The binder covered a helical surface near the C-terminal end of the target sequence, where leucine, alanine, phenylalanine and isoleucine side chains lay among arginines and aspartates. The target was a tetratricopeptide repeat protein from Streptomyces, possibly just one domain of it.

Target sequence: MWAGRGEWLCAQEWARLLAGQGCEEQALEVLAPYVATGWWTAVRTTAELLESWGRADEAIVLSRSRLEAGHPLALEFHARLLARHGRDDEAFDLLRPHIQD

The starting design, a 92-residue minibinder, met this surface with helices 3 and 4.

Starting sequence: SEEEEEDEEIIELMEKAMSAFLEAMKETDDVEELKEAMGEPLKELKERAEGNPKLGLLFSVLSIAFERSKSVASMKAIFLRFLLELKKIFKQ

The predicted pose of the binder on its target:
């Protein structure tokens, strides 16, 4: 299988082609090795695909894992994702302690 | 102090926006008309919130939830929740 930055770009394009053909699980399988490392770009890409397929709960779970790991970009992404899917009370609860800091 | 004045200003702008929403409700019960009517009243709040990155994110949640709303009741609840969060943040 692919390894390295160029291989990520190929994997990302392949996953997007599979997604365009409705092959959701195959696209996730392509991205899974990169998501497993916790790399934010891969996690964000995968969460966005899941959301686009109407699988928002799965995207929220995946996004939360990076937020709990303390990734600096995860807060904004997760809060906005929650709000887009009617979980705005959770988004407000999430943001309160970060703003008070 | 300057920080306390800025905190009070955000809360006052949000209370002003809530008042504008309640006044607009006297004119219409149509969700889309209420969304349109709230564009200008929220502008001042938006501009102030965007000057602070964390408040900007909080306002972004308000904006997304408000645009997503399908009922007047949920719109009102969103504004009340946002005002409550601001007061918790800036109350002592």
């Amino acid at each position: 299988m692919w390894a390295g930055r160029g291989e990520w770009l190929c994997a990302q394009e392949w996953a997007r082609l599979l997604a365009g053909q409705g092959c959701e699980e195959q696209a996730l399988e392509v991205l899974a090795p990169y998501v497993a490392t916790g790399w934010w770009t891969a996690v964000r890409t995968t969460a966005e695909l899941l959301e686009s397929w109407g699988r928002a709960d799965e995207a929220i779970v995946l996004s939360r894992s990076r937020l709990e790991a303390g990734h600096p970009l995860a807060l904004e992404f997760h809060a906005r994702l929650l709000a887009r899917h009617g979980r705005d009370d959770e988004a407000f609860d999430l943001l309160r302690p970060h703003i008070q800091d | 102090s300057e920080e306390e004045e800025e905190d009070e200003e955000i809360i006052e702008l949000m209370e002003k926006a809530m008042s504008a929403f309640l006044e607009a409700m006297k004119e219409t019960d149509d969700v889309e008309e209420l969304k349109e009517a709230m564009g200008e009243p929220l502008k001042e709040l938006k501009e102030r919130a965007e000057g602070n990155p964390k408040l900007g994110l909080l306002f972004s949640v308000l904006s997304i939830a408000f645009e997503r709303s399908k009922s007047v009741a949920s719109m009102k609840a969103i504004f009340l929740r946002f005002l409550l969060e601001l007061k918790k943040i800036f109350k002592q």

All structures and outcomes here were computed, and none was tested by experiment. Each mutant was built on the working design, the best so far, and its substitutions were carried forward only if it improved on that design.

## Mutant 1

L58→R, S60→V and I78→L came together. On helix 3, L58 had rested against target F92, L95 and I99, and S60 had hydrogen-bonded to target R80; on helix 4, I78 had grazed target D88. Computed against the starting design, the result was strongly negative for binding. No reliable pose emerged, perhaps because arginine brought a charge onto a nonpolar patch.

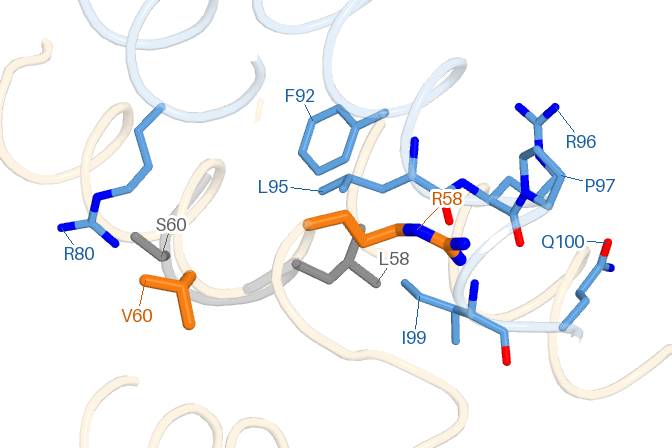
L58→R and S60→V on the earlier pose, with old side chains gray, new ones orange and target residues, including R80, F92, L95 and I99, blue. Here and below, any dashes link polar atoms that lie close in one sampled model; only those that persist from model to model count as bonds in the text.

## Mutant 2

L58→V shortened the same leucine, and E85→D shortened a helix 4 glutamate that had touched target F92 and formed a salt bridge with target R96. This mutant was predicted to bind about equally well and was not kept. The binder sat differently, with neither new residue in steady contact, so the tie did not show that shorter side chains suited the original site.

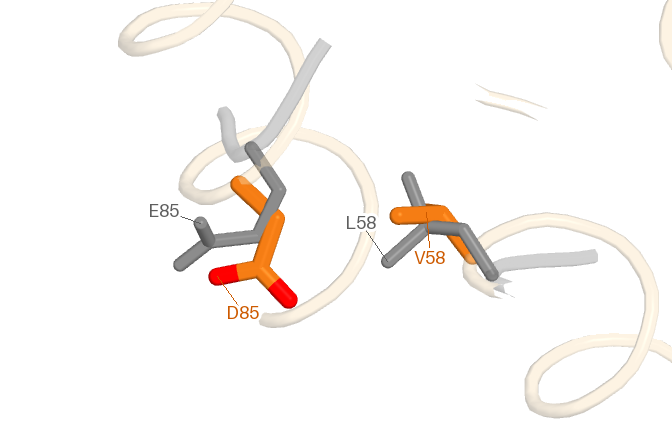
L58→V and E85→D, with the old binder laid onto the new pose and no target residue near enough to draw.

## Mutant 3

L57→I, R81→L and F82→M spanned both helices. L57 had lain against target L75, E76, R80 and L95. R81 had paired with target D89 and D93 and, like F82, touched target F92. Predicted affinity fell sharply. The binder could not be placed with confidence; losing the arginine's salt bridges was one plausible cause.

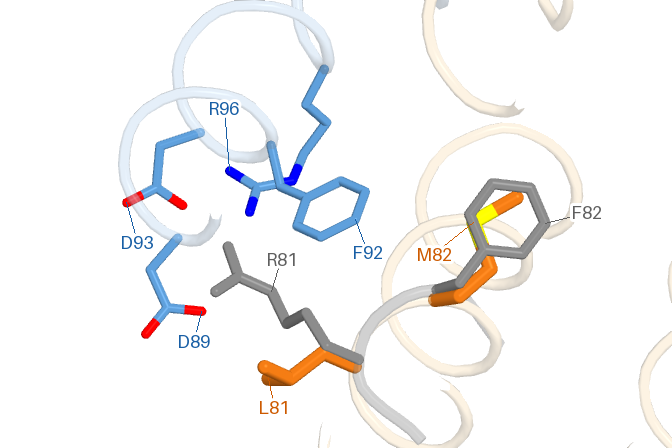
R81→L and F82→M on the earlier pose, beside target D89, F92, D93 and R96.

## Mutant 4

On helix 4, E85→Q removed the charge facing target R96, while I89→N replaced an isoleucine that had met target I99 and Q100. Against the working design, the computed effect on binding was heavily negative. There was no dependable pose. Giving up a salt bridge, a hydrophobic contact or both may have loosened this helix.

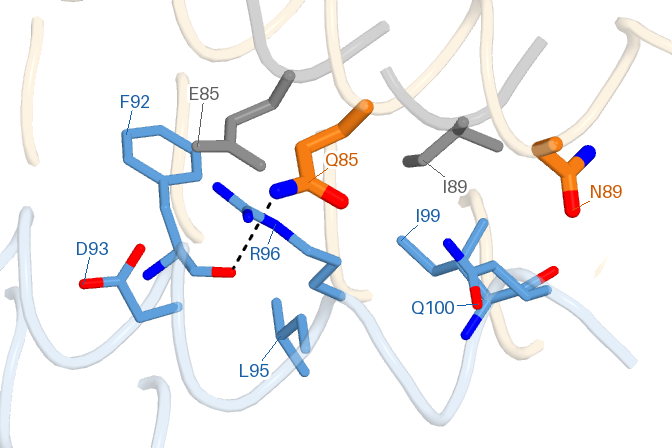
E85→Q and I89→N near target F92, R96, I99 and Q100.

## Mutant 5

V61→I and I64→K altered helix 3, where V61 had fitted against target A79, A91 and F92, and I64 against target R80, A83 and R84. The mutant was expected to bind far worse. It found no convincing placement. Isoleucine may have crowded the alanines, and lysine may have been repelled by the arginines.

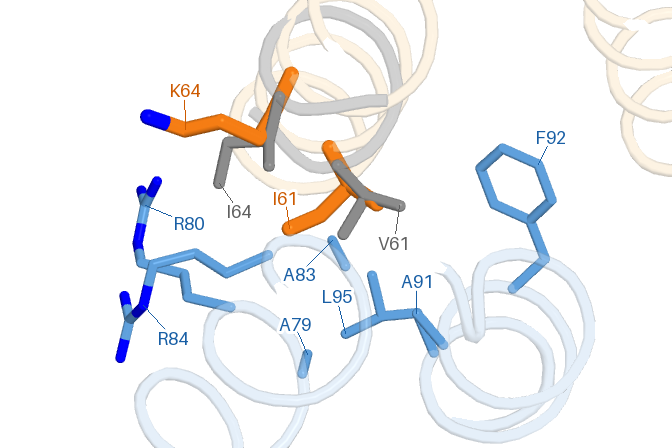
V61→I and I64→K among target A79, R80, A83, R84 and A91.

## Mutant 6

E50→R changed a loop residue without steady target contact. K54→Y replaced a helix 3 lysine that had touched target H98 and I99 and hydrogen-bonded to the H98 backbone. Predicted affinity rose, and both substitutions entered the working design.

Y54 lost the hydrogen bond but reached target L75 as well as H98 and I99, while R50 stayed out of contact. Binder L55 picked up target I99 and binder L57 target A79, although some contacts lapsed, including binder R81's bridge to target D93. The ring's broader nonpolar surface was the likelier contributor, though it was not tested alone.

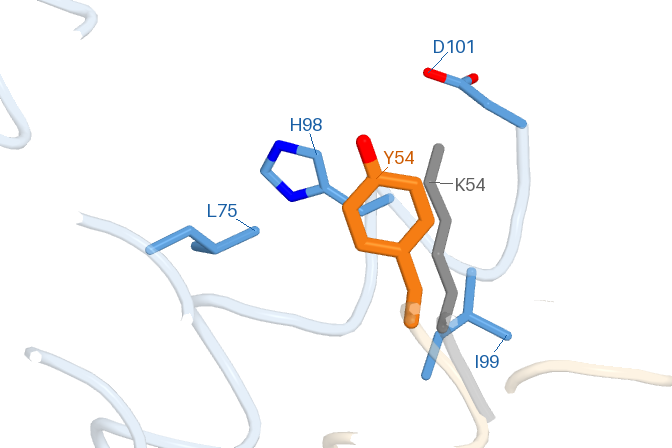
K54→Y beside target L75, H98, I99 and D101.

## Mutant 7

R81→L was paired with I89→F. R81 had bridged to target D89 and touched F92, and I89 had leaned on target R96, I99 and Q100. Computed against the new working design, the pair was strongly unfavorable for binding. No trustworthy pose remained, possibly because the salt bridge was gone or the phenylalanine was too bulky.

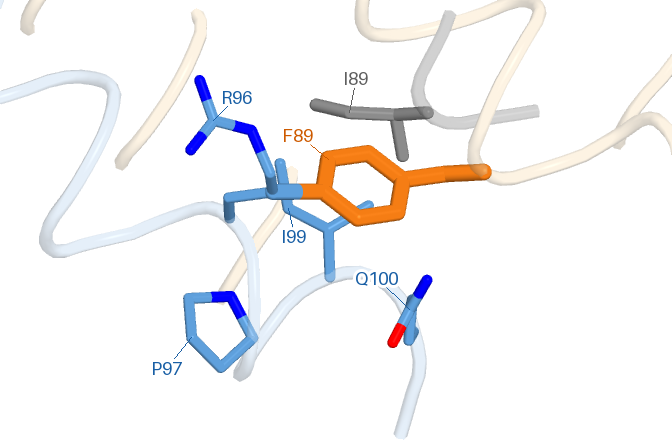
I89→F beside target R96, P97, I99 and Q100.

## Mutant 8

I64→W enlarged the residue lying on target R80, A83 and R84. R68→E reversed the charge of a helix 3 arginine that had bonded to the target's A83 backbone, touched G86 and paired with D88. The mutant was predicted to bind much worse. Its placement was uncertain; tryptophan may not have fitted, and glutamate may have repelled target D88.

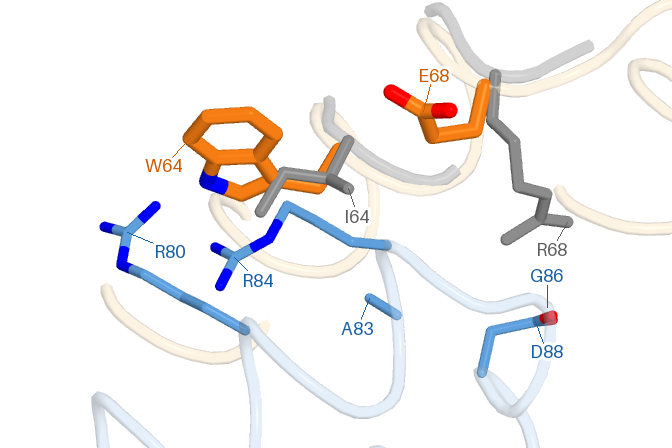
I64→W and R68→E near target R80, A83, R84, G86 and D88.

## Mutant 9

Y54→F, F82→I and E85→F were combined. Y54 had covered target L75, H98 and I99; the other two had touched target F92, with E85 also bridging to target R96. Modelled affinity fell. F54 no longer reached target I99, I82 still met target F92, and F85 lay against target F92, R96 and I99. The added nonpolar contact apparently did not repay the loss of the salt bridge, the tyrosine hydroxyl or the ring at binder position 82.

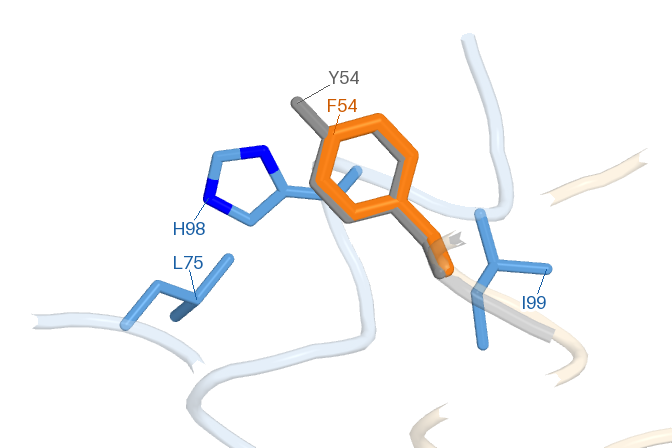
Y54→F beside target L75, H98 and I99.

## Mutant 10

L58→H and F82→M replaced residues that had shared target F92, with L58 also touching target L95 and I99. The computed outcome was negative for binding. The binder shifted to a pose in which neither new residue held steady contact. The more polar histidine may have suited the hydrophobic patch poorly.

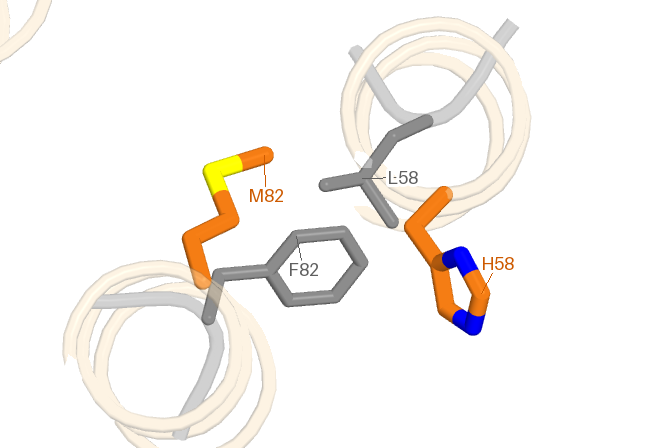
L58→H and F82→M, with the old binder overlaid on the new pose and no target residue within drawing range.

## Mutant 11

V61→T put a hydroxyl where valine had met target A79, A83 and A91, and E85→S removed the partner of target R96. This mutant was predicted to bind far more weakly. T61 kept target A79 and A83 but lost A91, while S85 touched target F92 without a salt bridge. Polarity against the alanines and the missing charge pair were both plausible costs.

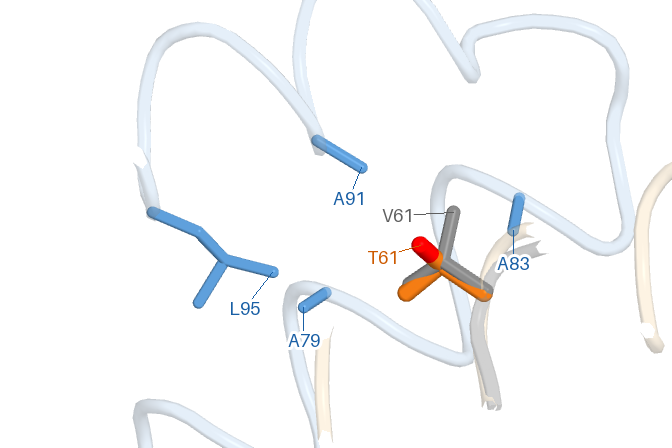
V61→T among target A79, A83, A91 and L95.

## Mutant 12

L58→M and I64→L kept both sites hydrophobic, the first facing target F92, L95 and I99, the second target R80, A83 and R84. Predicted affinity dropped. M58 lost target L95, whereas L64 kept the same neighbors, suggesting that side-chain shape mattered as well as hydrophobicity.

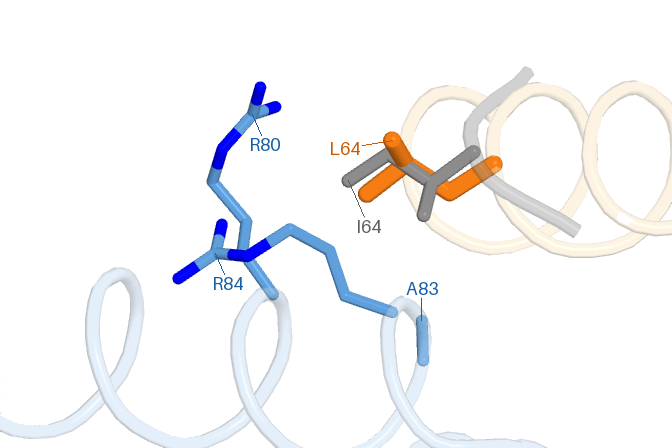
I64→L against target R80, A83 and R84.

## Mutant 13

E4→K changed a helix 1 residue outside the interface, and S60→T a serine that by then only brushed target R80. Computed against the working design, the pair was positive for binding, and both were kept. K4 made no steady contact, T60 still only brushed target R80, and binder L57 lost touch with that arginine. The contacts did not explain the gain.

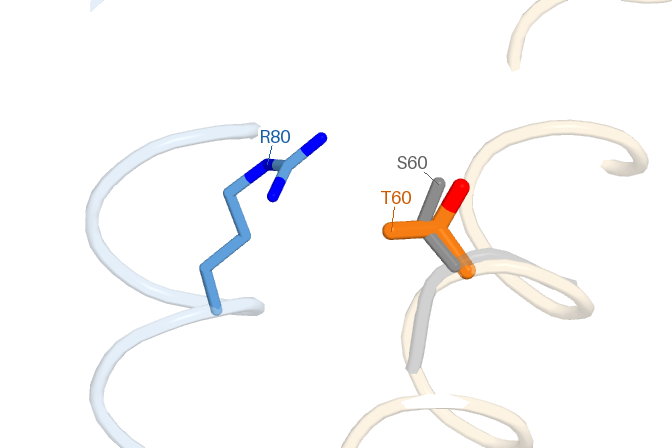
S60→T beside target R80.

## Mutant 14

R68→N replaced the arginine at target A83, G86 and D88, and R81→K the one paired with target D89. The mutant was expected to bind about as well and was not adopted. N68 settled against target R84, K81 grazed target D89, and binder A65 and F82 gained contact with target D88. These contacts may have offset the lost salt bridges.

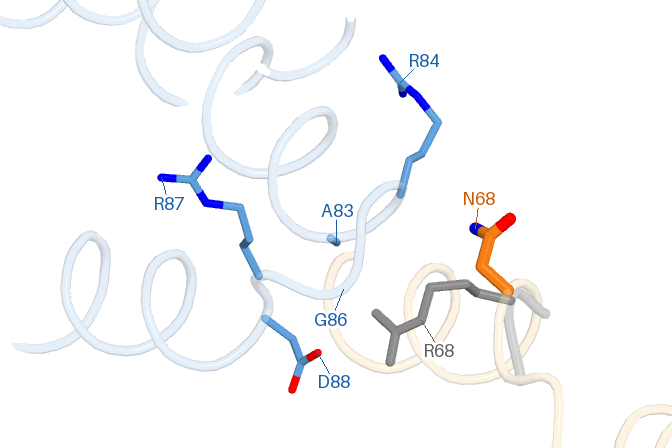
R68→N near target A83, R84, G86 and D88.

## Mutant 15

Y54→K, L57→E and I64→L all fell on helix 3. Y54 had touched target L75, H98 and I99; L57 target L75, E76, A79 and L95; and I64 target R80, A83 and R84. Predicted affinity fell steeply. The pose changed, leaving none of the new residues in steady contact. Glutamate was probably ill suited to a mostly nonpolar site beside target E76, and losing the ring may have added to the cost.

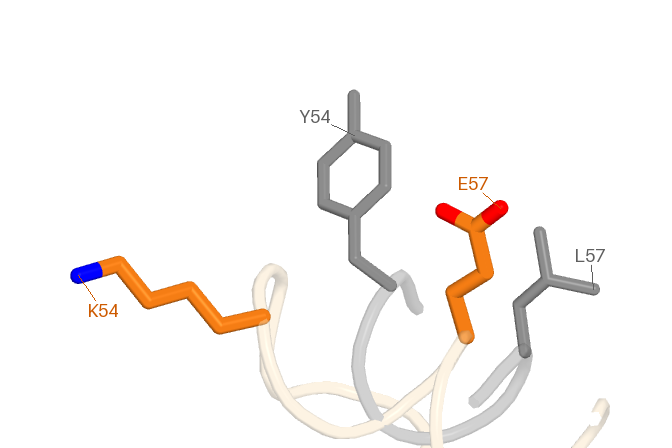
L57→E and Y54→K, with the old binder placed on the new pose and no target residue close enough to show.

## Mutant 16

R68→K and R81→M replaced the salt-bridge partners of target D88 and D89, respectively. The computed effect on binding was severely negative. No pose was reliable. Since asparagine at binder position 68 had been tolerated alongside lysine at 81, the lost charge at 81 was the stronger suspect.

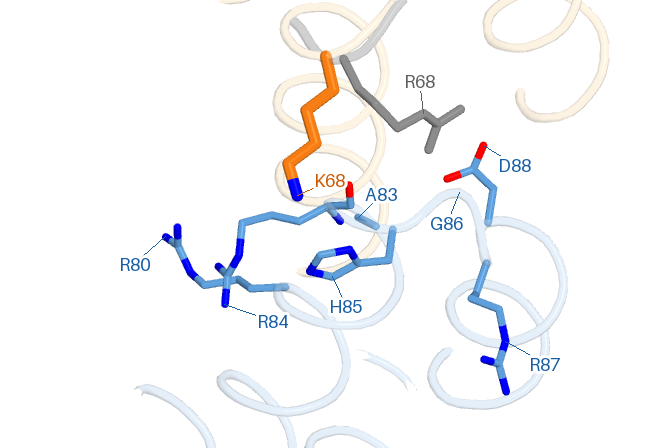
R68→K on the earlier pose, near target A83, R84, G86 and D88.

## Mutant 17

I64→L, facing target R80, A83 and R84, came with F82→L, which removed a ring from target F92. The mutant was modelled as binding far worse. L64 kept its neighbors, but L82 had no steady contact, and binder E85 and I89 also came off target F92. The ring may have helped seat helix 4, although a cost from L64 could not be excluded.

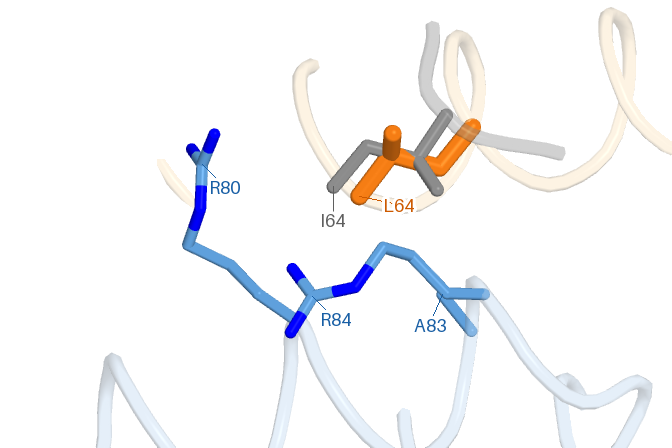
I64→L beside target R80, A83 and R84.

## Mutant 18

V61→M lengthened the residue against target A79, A83 and A91, while L86→K replaced a helix 4 leucine that had skimmed target F92. Expected affinity dropped sharply. No credible placement was found. Methionine may have been too long for the site, or lysine may have disturbed the binder's own packing.

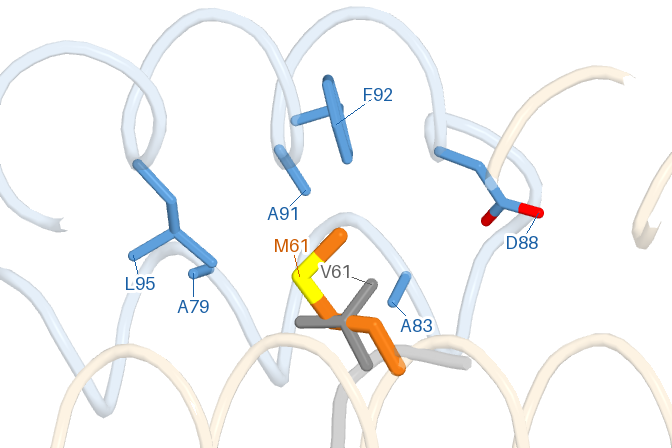
V61→M among target A79, A83, A91 and F92.

## Mutant 19

E3→N, in a loop, accompanied A65→R and F66→M on helix 3. A65 had just reached target D88, and the others had made no steady contact. Computed against the working design, the set was positive for binding and was kept.

R65 formed a salt bridge with target D88 and lay along target A83 and G86, while binder R68 moved its hydrogen bond from the target's A83 backbone to that of R84. N3 and M66 stayed out of contact. The arginine's charge and reach offered the likeliest explanation, though no mutant isolated it.

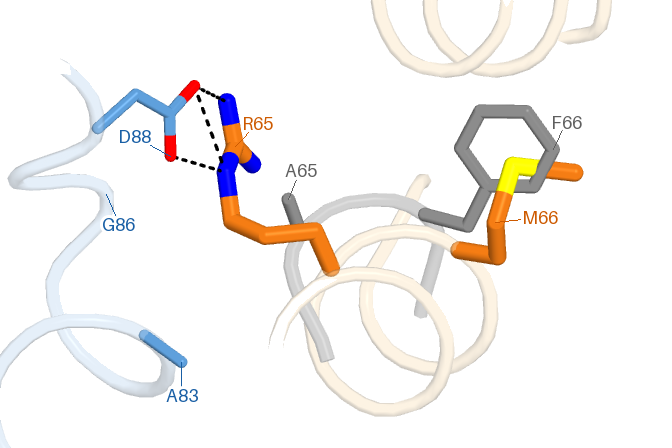
A65→R and F66→M, with target A83, G86 and D88.

## The final design and the target's preferences

Mutant 19 was the best overall and was predicted to bind far better than the start. It carried E3→N, E4→K, E50→R, K54→Y, S60→T, A65→R and F66→M.

Final sequence: SENKEEDEEIIELMEKAMSAFLEAMKETDDVEELKEAMGEPLKELKERARGNPYLGLLFTVLSIRMERSKSVASMKAIFLRFLLELKKIFKQ

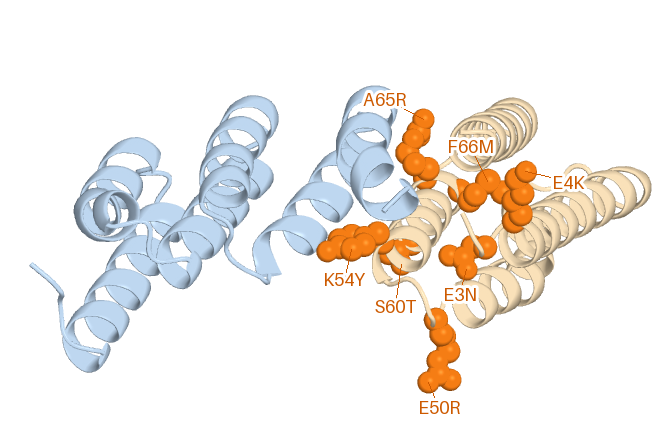
The final complex, with the target pale blue, the binder pale orange and side chains that differ from the start as orange spheres.

Because substitutions always came in groups, the preferences at single positions remained inferences. On binder helix 3, the predictions favored closely fitting nonpolar side chains: L57 and L58 around target L95, a small V61 against target A79 and A83, and I64 between target R80 and R84. They favored tyrosine at binder position 54, by target L75 and H98, and arginine at 65, facing target D88. On helix 4, they favored F82 on target F92 and I89 by target I99, with a positive residue at 81 for target D89 and a negative one at 85 for target R96.

The predictions disfavored designs that put charge into the nonpolar row, enlarged binder position 61 or made it polar, removed the ring at 82, or neutralized 81 or 85. Even conservative swaps called for care, since every mutant with leucine in place of binder I64 was predicted to bind worse.